Q: What surface does this nanobody cover on its target, a DUF2693 domain-containing protein?

The target sequence is MNHFNQGIFEVNIMEKIDMTYQEIVDTLREGVVNLSFTKVKDGAVREMRATLVSDQIPSEKMPKTDSNANLEKNQLAVRVFDLDVQDWRSFRVDSLLTFNAV

The starting nanobody is QVQLQESGGGLVQAGGSLRLSCTVSGRISTVLILGWFRQAAGKGREFVAAMSWKSDRTYHTDSVKGRFTISKDSAKNTMYLQMNSLKPEDTAVYYCAHSNSLFGVGLPEMYDNWGQGTQVTVSS

Predicted starting complex, target first:
Amino acid sequence: MNHFNQGIFEVNIMEKIDMTYQEIVDTLREGVVNLSFTKVKDGAVREMRATLVSDQIPSEKMPKTDSNANLEKNQLAVRVFDLDVQDWRSFRVDSLLTFNAV
Amino acid sequence: QVQLQESGGGLVQAGGSLRLSCTVSGRISTVLILGWFRQAAGKGREFVAAMSWKSDRTYHTDSVKGRFTISKDSAKNTMYLQMNSLKPEDTAVYYCAHSNSLFGVGLPEMYDNWGQGTQVTVSS
């Protein structure tokens, strides 16, 4: 029954790798990321230049508290500053398609 | 730019151990994943192990799991591959590489730059 060959971690290259929520958030807090994700509403792909670096966010748009404090409890979504539209957005972790530090 | 320099290769008898080092310099802030690949004569580069540079998460191919351990020393900007219980089939040129992506950790094409390689030869 349980003889299924688990074998092939080295061929697990076509699947999403096991990213942690903390890796995503820490990278955004250290710099700019080019990322893409599928939107929940219509499934369309959105590309974003995103950051959580305070120096790159206008002071009048800075929230009073950490934008991700409550989201870290269930780790389903990340709230980020979109540098192109100059406003905050969120994306679901399970909707990420690409994530590249800049 | 990110620069990588491997060291620690050599000749060792089967059952022996070696520790490889990969020193990272340059624009380290864009490095999300560091990986080890190997290339045996006449073959393509194959994934060995990788780790997240910003966390302690590690990845190993099945054939080396339990024998090879990947680790880092952040103060020295150095990644290590401790290779124990070496077998003749581990003979290869070993390369370190870095990636700015959290996807495709076992895919050579997802890595941005590569070191020059270090030869590991395991004799019977």

A: It covers an acidic helical surface and a neighbouring strand. With each chain numbered sequentially, not by an antibody scheme, the binder's CDR2 faces target Asp18, Glu23 and Glu30. Its CDR3 pairs with the strand at target Phe99 and Ala101 and reaches over Met19, while Leu32 of CDR1 rests against target Thr27, Phe99 and Ala101. All structures and effects here are computed, not measured, with each outcome resting on how a predicted interface scores.

Q: The starting nanobody is the first baseline. How does S52T+N100Q, in CDR2 and CDR3, compare?

A: It scores below the baseline. Binder Ser52 hydrogen-bonds to target Glu23, and binder Asn100 to the backbone of target Ala101. The variant has no reliable placement. Branching at 52 or extra length at 100 could upset these bonds, but the pair cannot be separated.

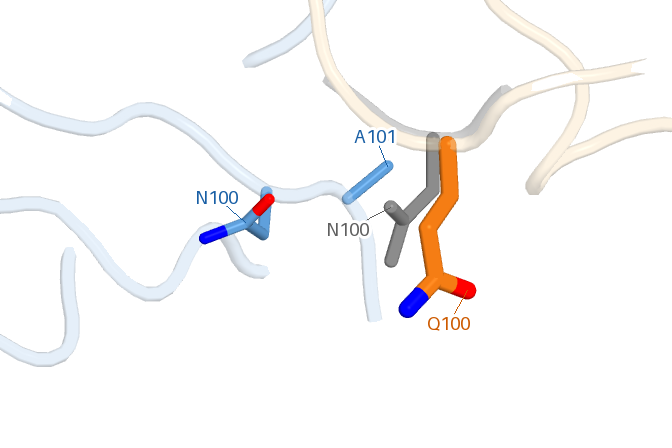
N100Q near target Asn100 and Ala101, with the old side chain gray, the new one orange and target residues blue. Dashes in these pictures mark polar contacts in a single prediction; the description keeps to bonds found in a majority of the models.

Q: What does V105P do in CDR3?

A: The modelled interaction gets stronger, and this becomes the baseline. Binder Val105 lies against target Ile17, whereas proline keeps no consistent contact and the nanobody shifts position. The contacts do not explain the gain, though proline may stiffen the loop in a useful shape.

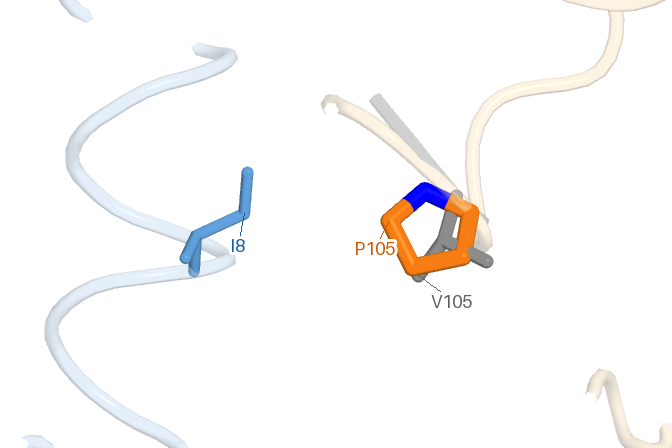
V105P near target Ile8, with the old binder superimposed on the new pose.

Q: And T30G, in CDR1?

A: It is predicted to be strongly deleterious. Binder Thr30 only grazes target Ala101 and Val102, and glycine just brushes Ala101. The pose moves, and binder Ser101 gains a hydrogen bond to target Asn100. So little contact is lost that a looser CDR1 may be the real cost.

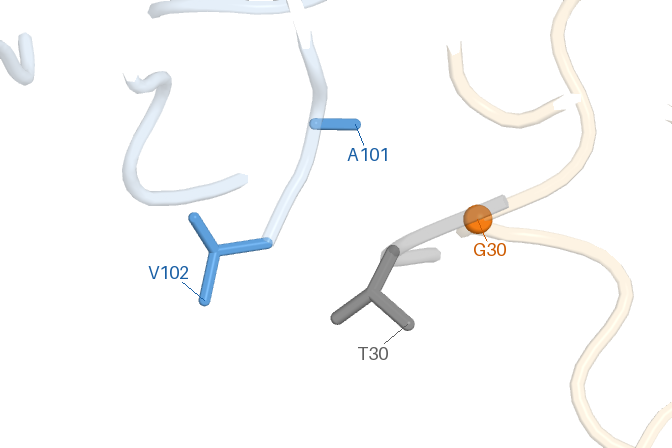
T30G beside target Ala101 and Val102.

Q: How does S55D+M110K, in CDR2 and CDR3, fare?

A: It scores far below the baseline, with no dependable pose. Binder Ser55 hydrogen-bonds to target Glu23, while Met110 has no regular partner at this stage. Aspartate would bring a like charge toward Glu23, but this round cannot show which mutation matters.

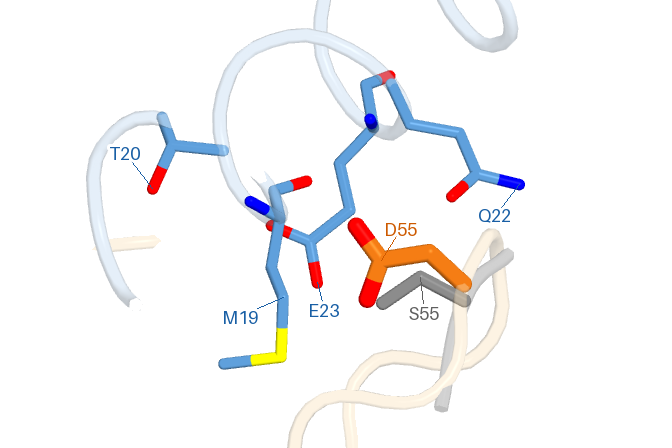
S55D near target Thr20, Gln22 and Glu23, with the variant overlaid on the earlier pose.

Q: What about two arginines in CDR2, S52R+W53R?

A: The modelled interaction gets weaker. Binder Arg52 replaces serine's hydrogen bond to target Glu23 with a salt bridge and bonds to the backbone of Asp18. Arg53 pairs with target Glu30, where tryptophan had no lasting contact. Binder Arg57 also gains a salt bridge to Asp18, while Phe103 leaves target Leu96. The new contacts look favorable and do not account for the decline.

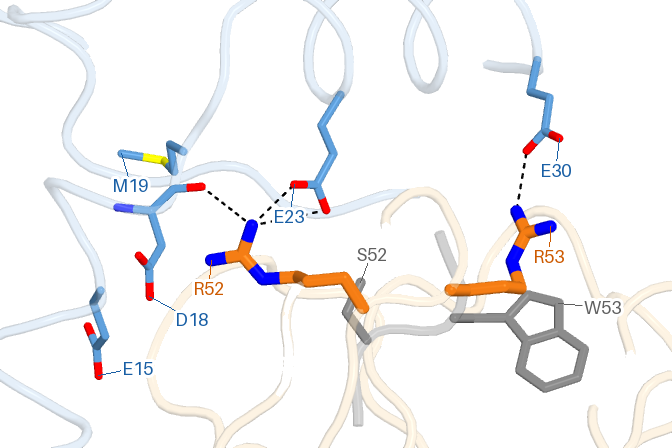
S52R+W53R with target Asp18, Glu23 and Glu30.

Q: What happens with K54L+M110K?

A: The pair is predicted to be highly deleterious. Binder Lys54 lies on target Thr27 and forms a salt bridge with Glu30, which leucine cannot do. The variant finds no convincing pose, and the new charge at 110 may share the blame.

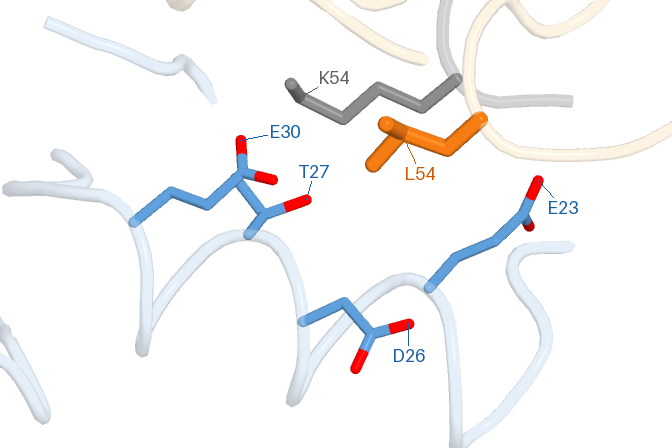
K54L beside target Glu23, Asp26, Thr27 and Glu30.

Q: And the adjacent pair W53R+K54L?

A: This scores above the baseline and replaces it. In a shifted pose, binder Arg53 takes over the salt bridge to target Glu30, and Leu54 lies along the helix at Asp26, Thr27 and Glu30. The two plausibly divide the work, one supplying charge and the other nonpolar cover. Each has already appeared in a losing pair, so the combination seems to matter.

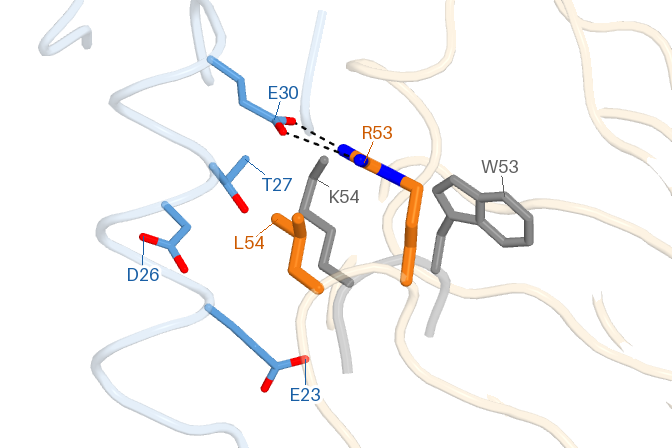
W53R+K54L against target Glu23, Asp26, Thr27 and Glu30.

Q: Staying in CDR2, what does L54I+R57N do?

A: The modelled interaction gets much weaker. Binder Ile54 touches target Glu23 instead of leucine's stretch of helix. Asn57 keeps arginine's hydrogen bond to the backbone of target Asp18, but loses the Glu23 salt bridge and the packing from Asp18 to Thr20. Binder Ile33 picks up target Ile17. Either the altered shape or the missing charge could be responsible.

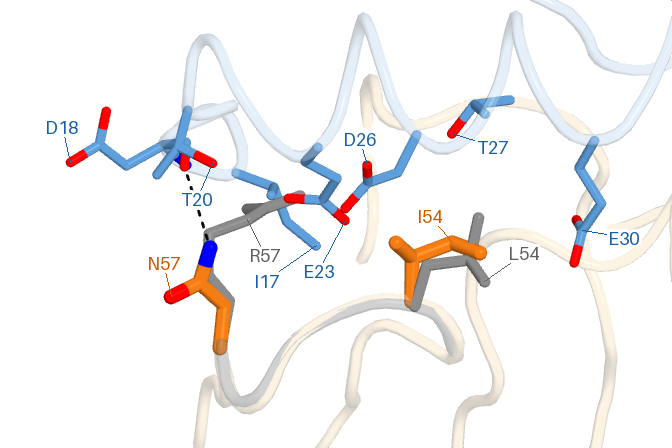
L54I+R57N near target Asp18, Glu23 and Thr27, with the old binder superimposed on the new pose.

Q: How about L54F on its own?

A: It scores well below the baseline. Binder Phe54 keeps leucine's partners and adds target Glu23, but the pose shifts. Binder Leu102 loses its backbone bond and packing with target Phe99, and Phe103 leaves target Met19, although Pro105 reaches target Phe9. The bulkier ring probably levers CDR3 away from the strand.

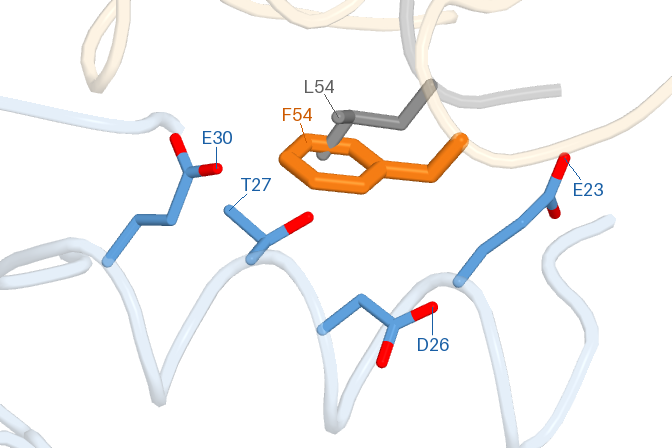
L54F against target Glu23, Asp26, Thr27 and Glu30.

Q: What is the effect of S29I+S55G, in CDR1 and CDR2?

A: A large deleterious effect is predicted, and no trustworthy pose emerges. Binder Ser29 only skims target Glu30 and Ala101, so isoleucine might crowd that edge. Glycine at 55 gives up serine's hydrogen bond to target Glu23 and may loosen the loop. Neither is tested alone.

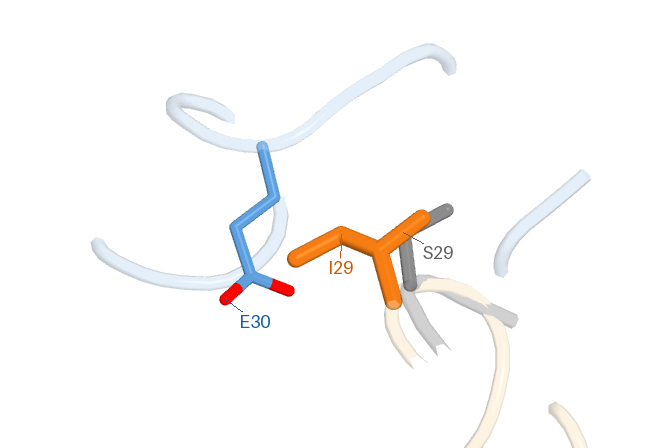
S29I near target Glu30, with the variant overlaid on the earlier pose.

Q: And S29A+G106E, in CDR1 and CDR3?

A: It is predicted to be roughly neutral, so the baseline stays. Binder Ala29 settles against target Glu30, while Glu106, like the glycine, has no stable partner. As the pose shifts, binder Ser52 loses its bond to target Glu23, and Arg57 stops packing on target Asp18 and Thr20. Gains and losses may cancel.

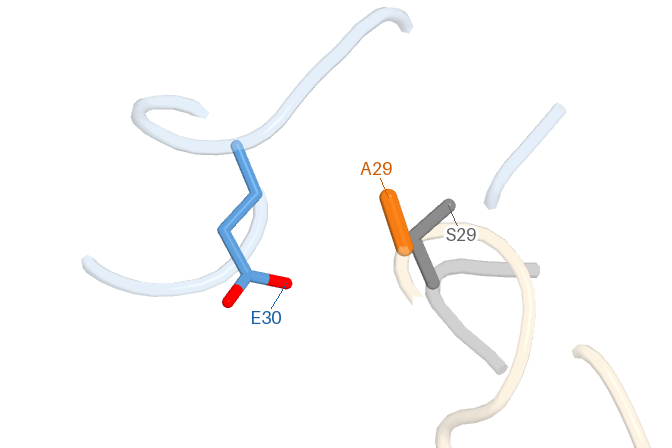
S29A beside target Glu30.

Q: What do two tyrosines, R57Y+L107Y, bring to CDR2 and CDR3?

A: They weaken the modelled interaction. Binder Tyr57 keeps only target Met19, giving up arginine's bonds to Asp18 and Glu23. Tyr107 lightly touches target Gln6 and Glu10, where leucine had no firm contact. The pose moves, and binder Leu102 and Phe103 both leave Met19. As with asparagine, a neutral residue at 57 seems ill suited to this acidic patch, though neither was tried alone.

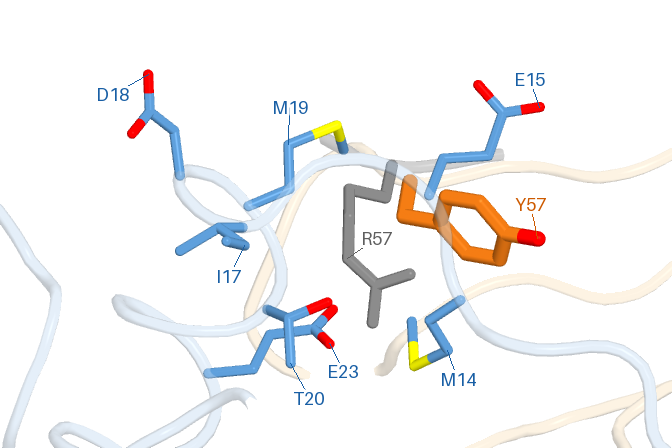
R57Y near target Asp18, Met19, Thr20 and Glu23.

Q: How does R53M compare?

A: It scores far below the baseline, and its placement becomes uncertain. Methionine is long and flexible like arginine but cannot form the salt bridge to target Glu30. With leucine at 54, binder Arg53 is that glutamate's only charged partner, which probably explains the size of the loss.

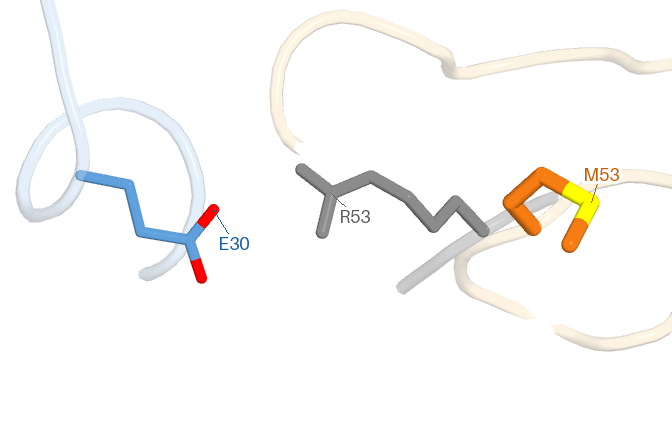
R53M near target Glu30.

Q: What about S52R+S55D in CDR2?

A: The pair is predicted to be beneficial and becomes the baseline. Both binder serines hydrogen-bonded to target Glu23. Now Arg52 forms salt bridges with target Asp18 and Glu23, while Asp55 sits close to Glu23 despite their like charge. Binder Tyr59 gains a hydrogen bond to Asp18 and Thr30 meets target Ala101, though Phe103 leaves target Leu97 and Phe99. Nearby arginines may offset the aspartate's repulsion, but neither mutation can be credited alone.

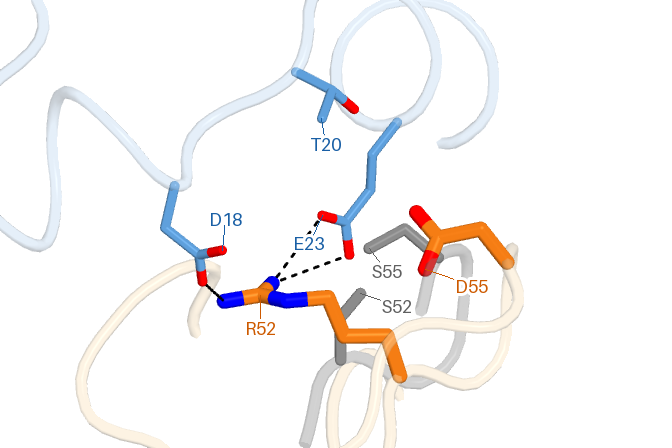
S52R+S55D with target Asp18, Thr20 and Glu23.

Q: What does M110K do by itself?

A: The modelled interaction becomes much weaker. In this baseline, binder Met110 nestles against target Phe4 and Phe9, and lysine keeps neither contact. Binder Asn100 also loses its hold on target Asn100, and Arg57 leaves target Thr20. A charged tip likely suits this aromatic patch poorly. M110K may also have hurt the two earlier pairs, although Met110 had no steady contact then.

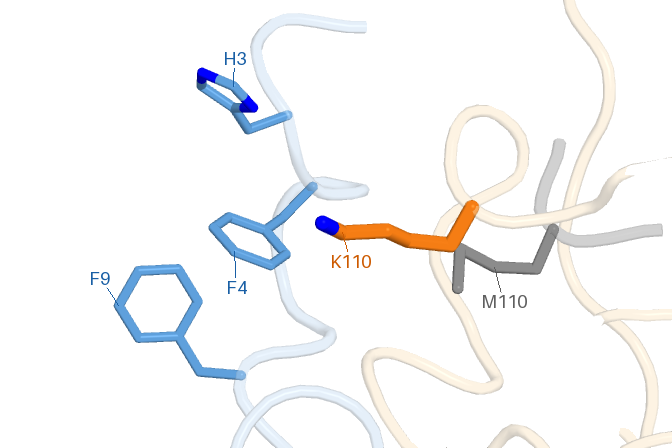
M110K near target His3, Phe4 and Phe9.

Q: And I33A, in CDR1?

A: It scores below the baseline. Neither side chain contacts the target consistently, yet binder Arg52 trades its salt bridge with target Asp18 for a backbone bond, Tyr59 loses its bond to Asp18, and Arg57 leaves target Thr20. Binder Ser29 and Asp55 gain some packing. Ile33 may support the loops from within the nanobody.

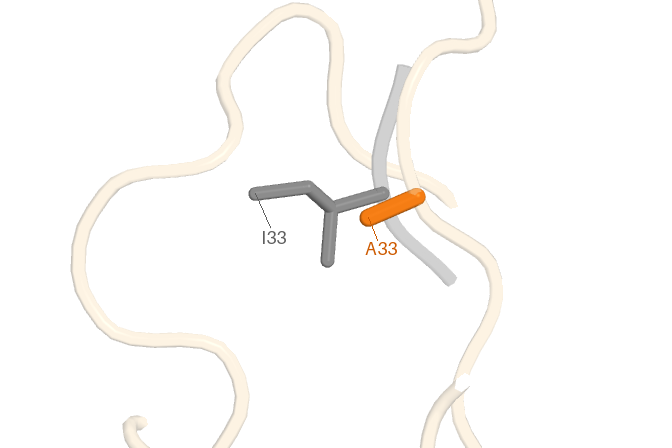
I33A, with no target residue close enough to be drawn.

Q: How does T30H+L54T fare?

A: It is predicted to be strongly deleterious, with no well-defined pose. Binder Thr30 now rests on target Ala101 and Val102, and Leu54 on target Glu23, Asp26 and Thr27. Histidine may be too bulky for the first site, or threonine too short and polar for the second.

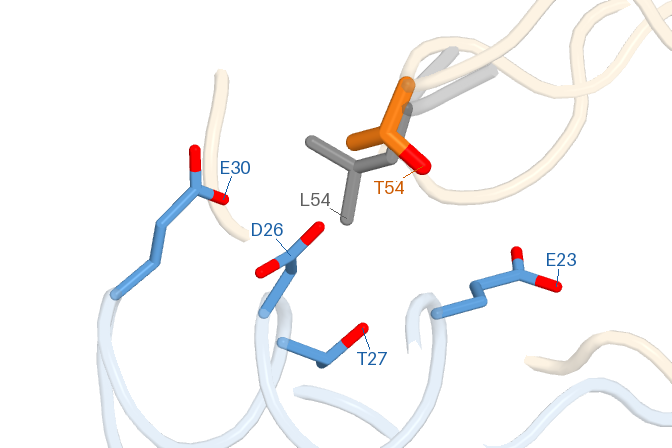
L54T near target Glu23, Asp26, Thr27 and Glu30, with the variant overlaid on the earlier pose.

Q: What follows from L32F+R53Y?

A: The modelled interaction weakens sharply, and the nanobody has no reliable placement. Binder Leu32 fits among target Thr27, Phe99 and Ala101, where a ring might be crowded. Tyrosine at 53 removes the charge facing target Glu30. Given the R53M result, that could be enough, leaving the effect of L32F unknown.

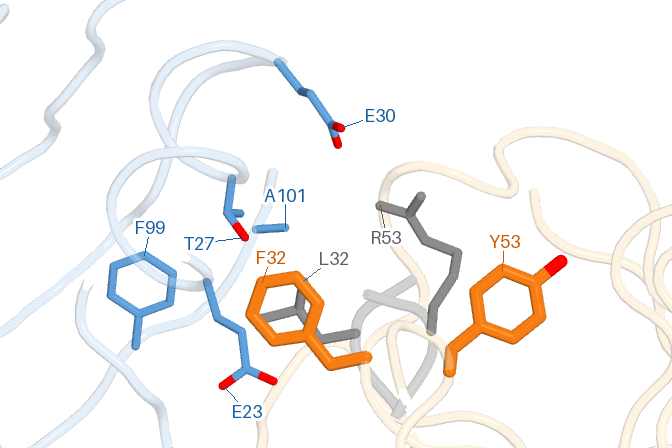
L32F+R53Y near target Thr27, Glu30, Phe99 and Ala101.

Q: And N100S+F103L, in CDR3?

A: It scores below the baseline. Binder Ser100 keeps the backbone pairing with target Ala101 but loses asparagine's other hydrogen bonds, to Ala101 and target Asn100. Binder Phe103 spans target Val11, Glu15, Met19, Leu96 and Thr98, whereas leucine reaches only Ile17. Binder Arg52 also loses its Asp18 salt bridge. Both smaller side chains appear to give up useful contacts.

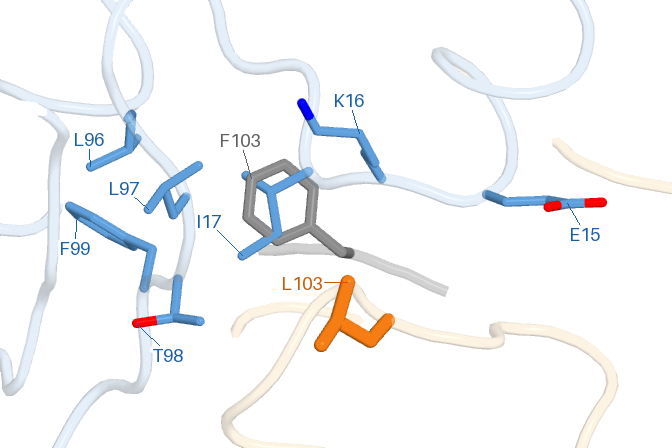
F103L near target Glu15, Ile17, Leu96 and Thr98.

Q: Which design is best overall?

A: The one carrying S52R+W53R+K54L+S55D+V105P. It scores far above the starting nanobody and has a confidently predicted interface.

Its sequence is QVQLQESGGGLVQAGGSLRLSCTVSGRISTVLILGWFRQAAGKGREFVAAMRRLDDRTYHTDSVKGRFTISKDSAKNTMYLQMNSLKPEDTAVYYCAHSNSLFGPGLPEMYDNWGQGTQVTVSS

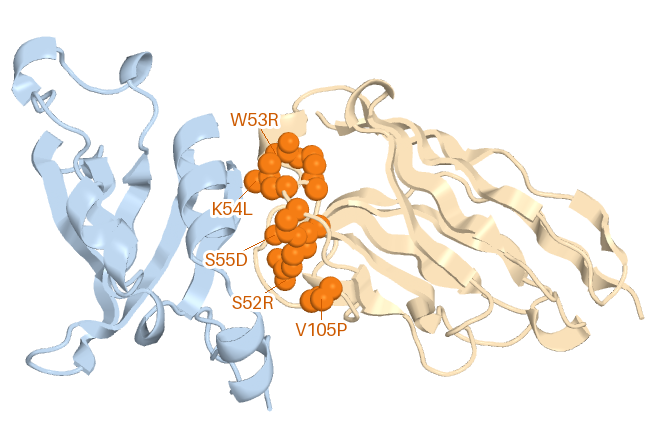
The final complex, with the target pale blue, the binder pale orange and side chains that differ from the start as orange spheres.

Q: What does this target want from a binder?

A: The predictions favor positive charge against the acidic surface, with binder Arg52 and Arg57 at target Asp18 and Glu23, and Arg53 at Glu30. Arg53 has the clearest evidence, though adding arginines does not always help. Between these charges, binder position 54 suits a medium nonpolar side chain, with leucine preferred to phenylalanine.

Along the target strand, they favor backbone pairing through binder Asn100 and Leu102, with Thr30, Leu32 and Phe103 providing cover and Met110 meeting target Phe4 and Phe9. Pro105 and Ile33 seem to help indirectly, perhaps by shaping the loops.

They argue against removing the charge at binder position 53 and probably 57, or placing an aromatic ring at 54, glycine at 30, alanine at 33 or lysine at 110. Mutations in CDR2 are best judged together, since the same one can score above or below the baseline depending on what accompanies it.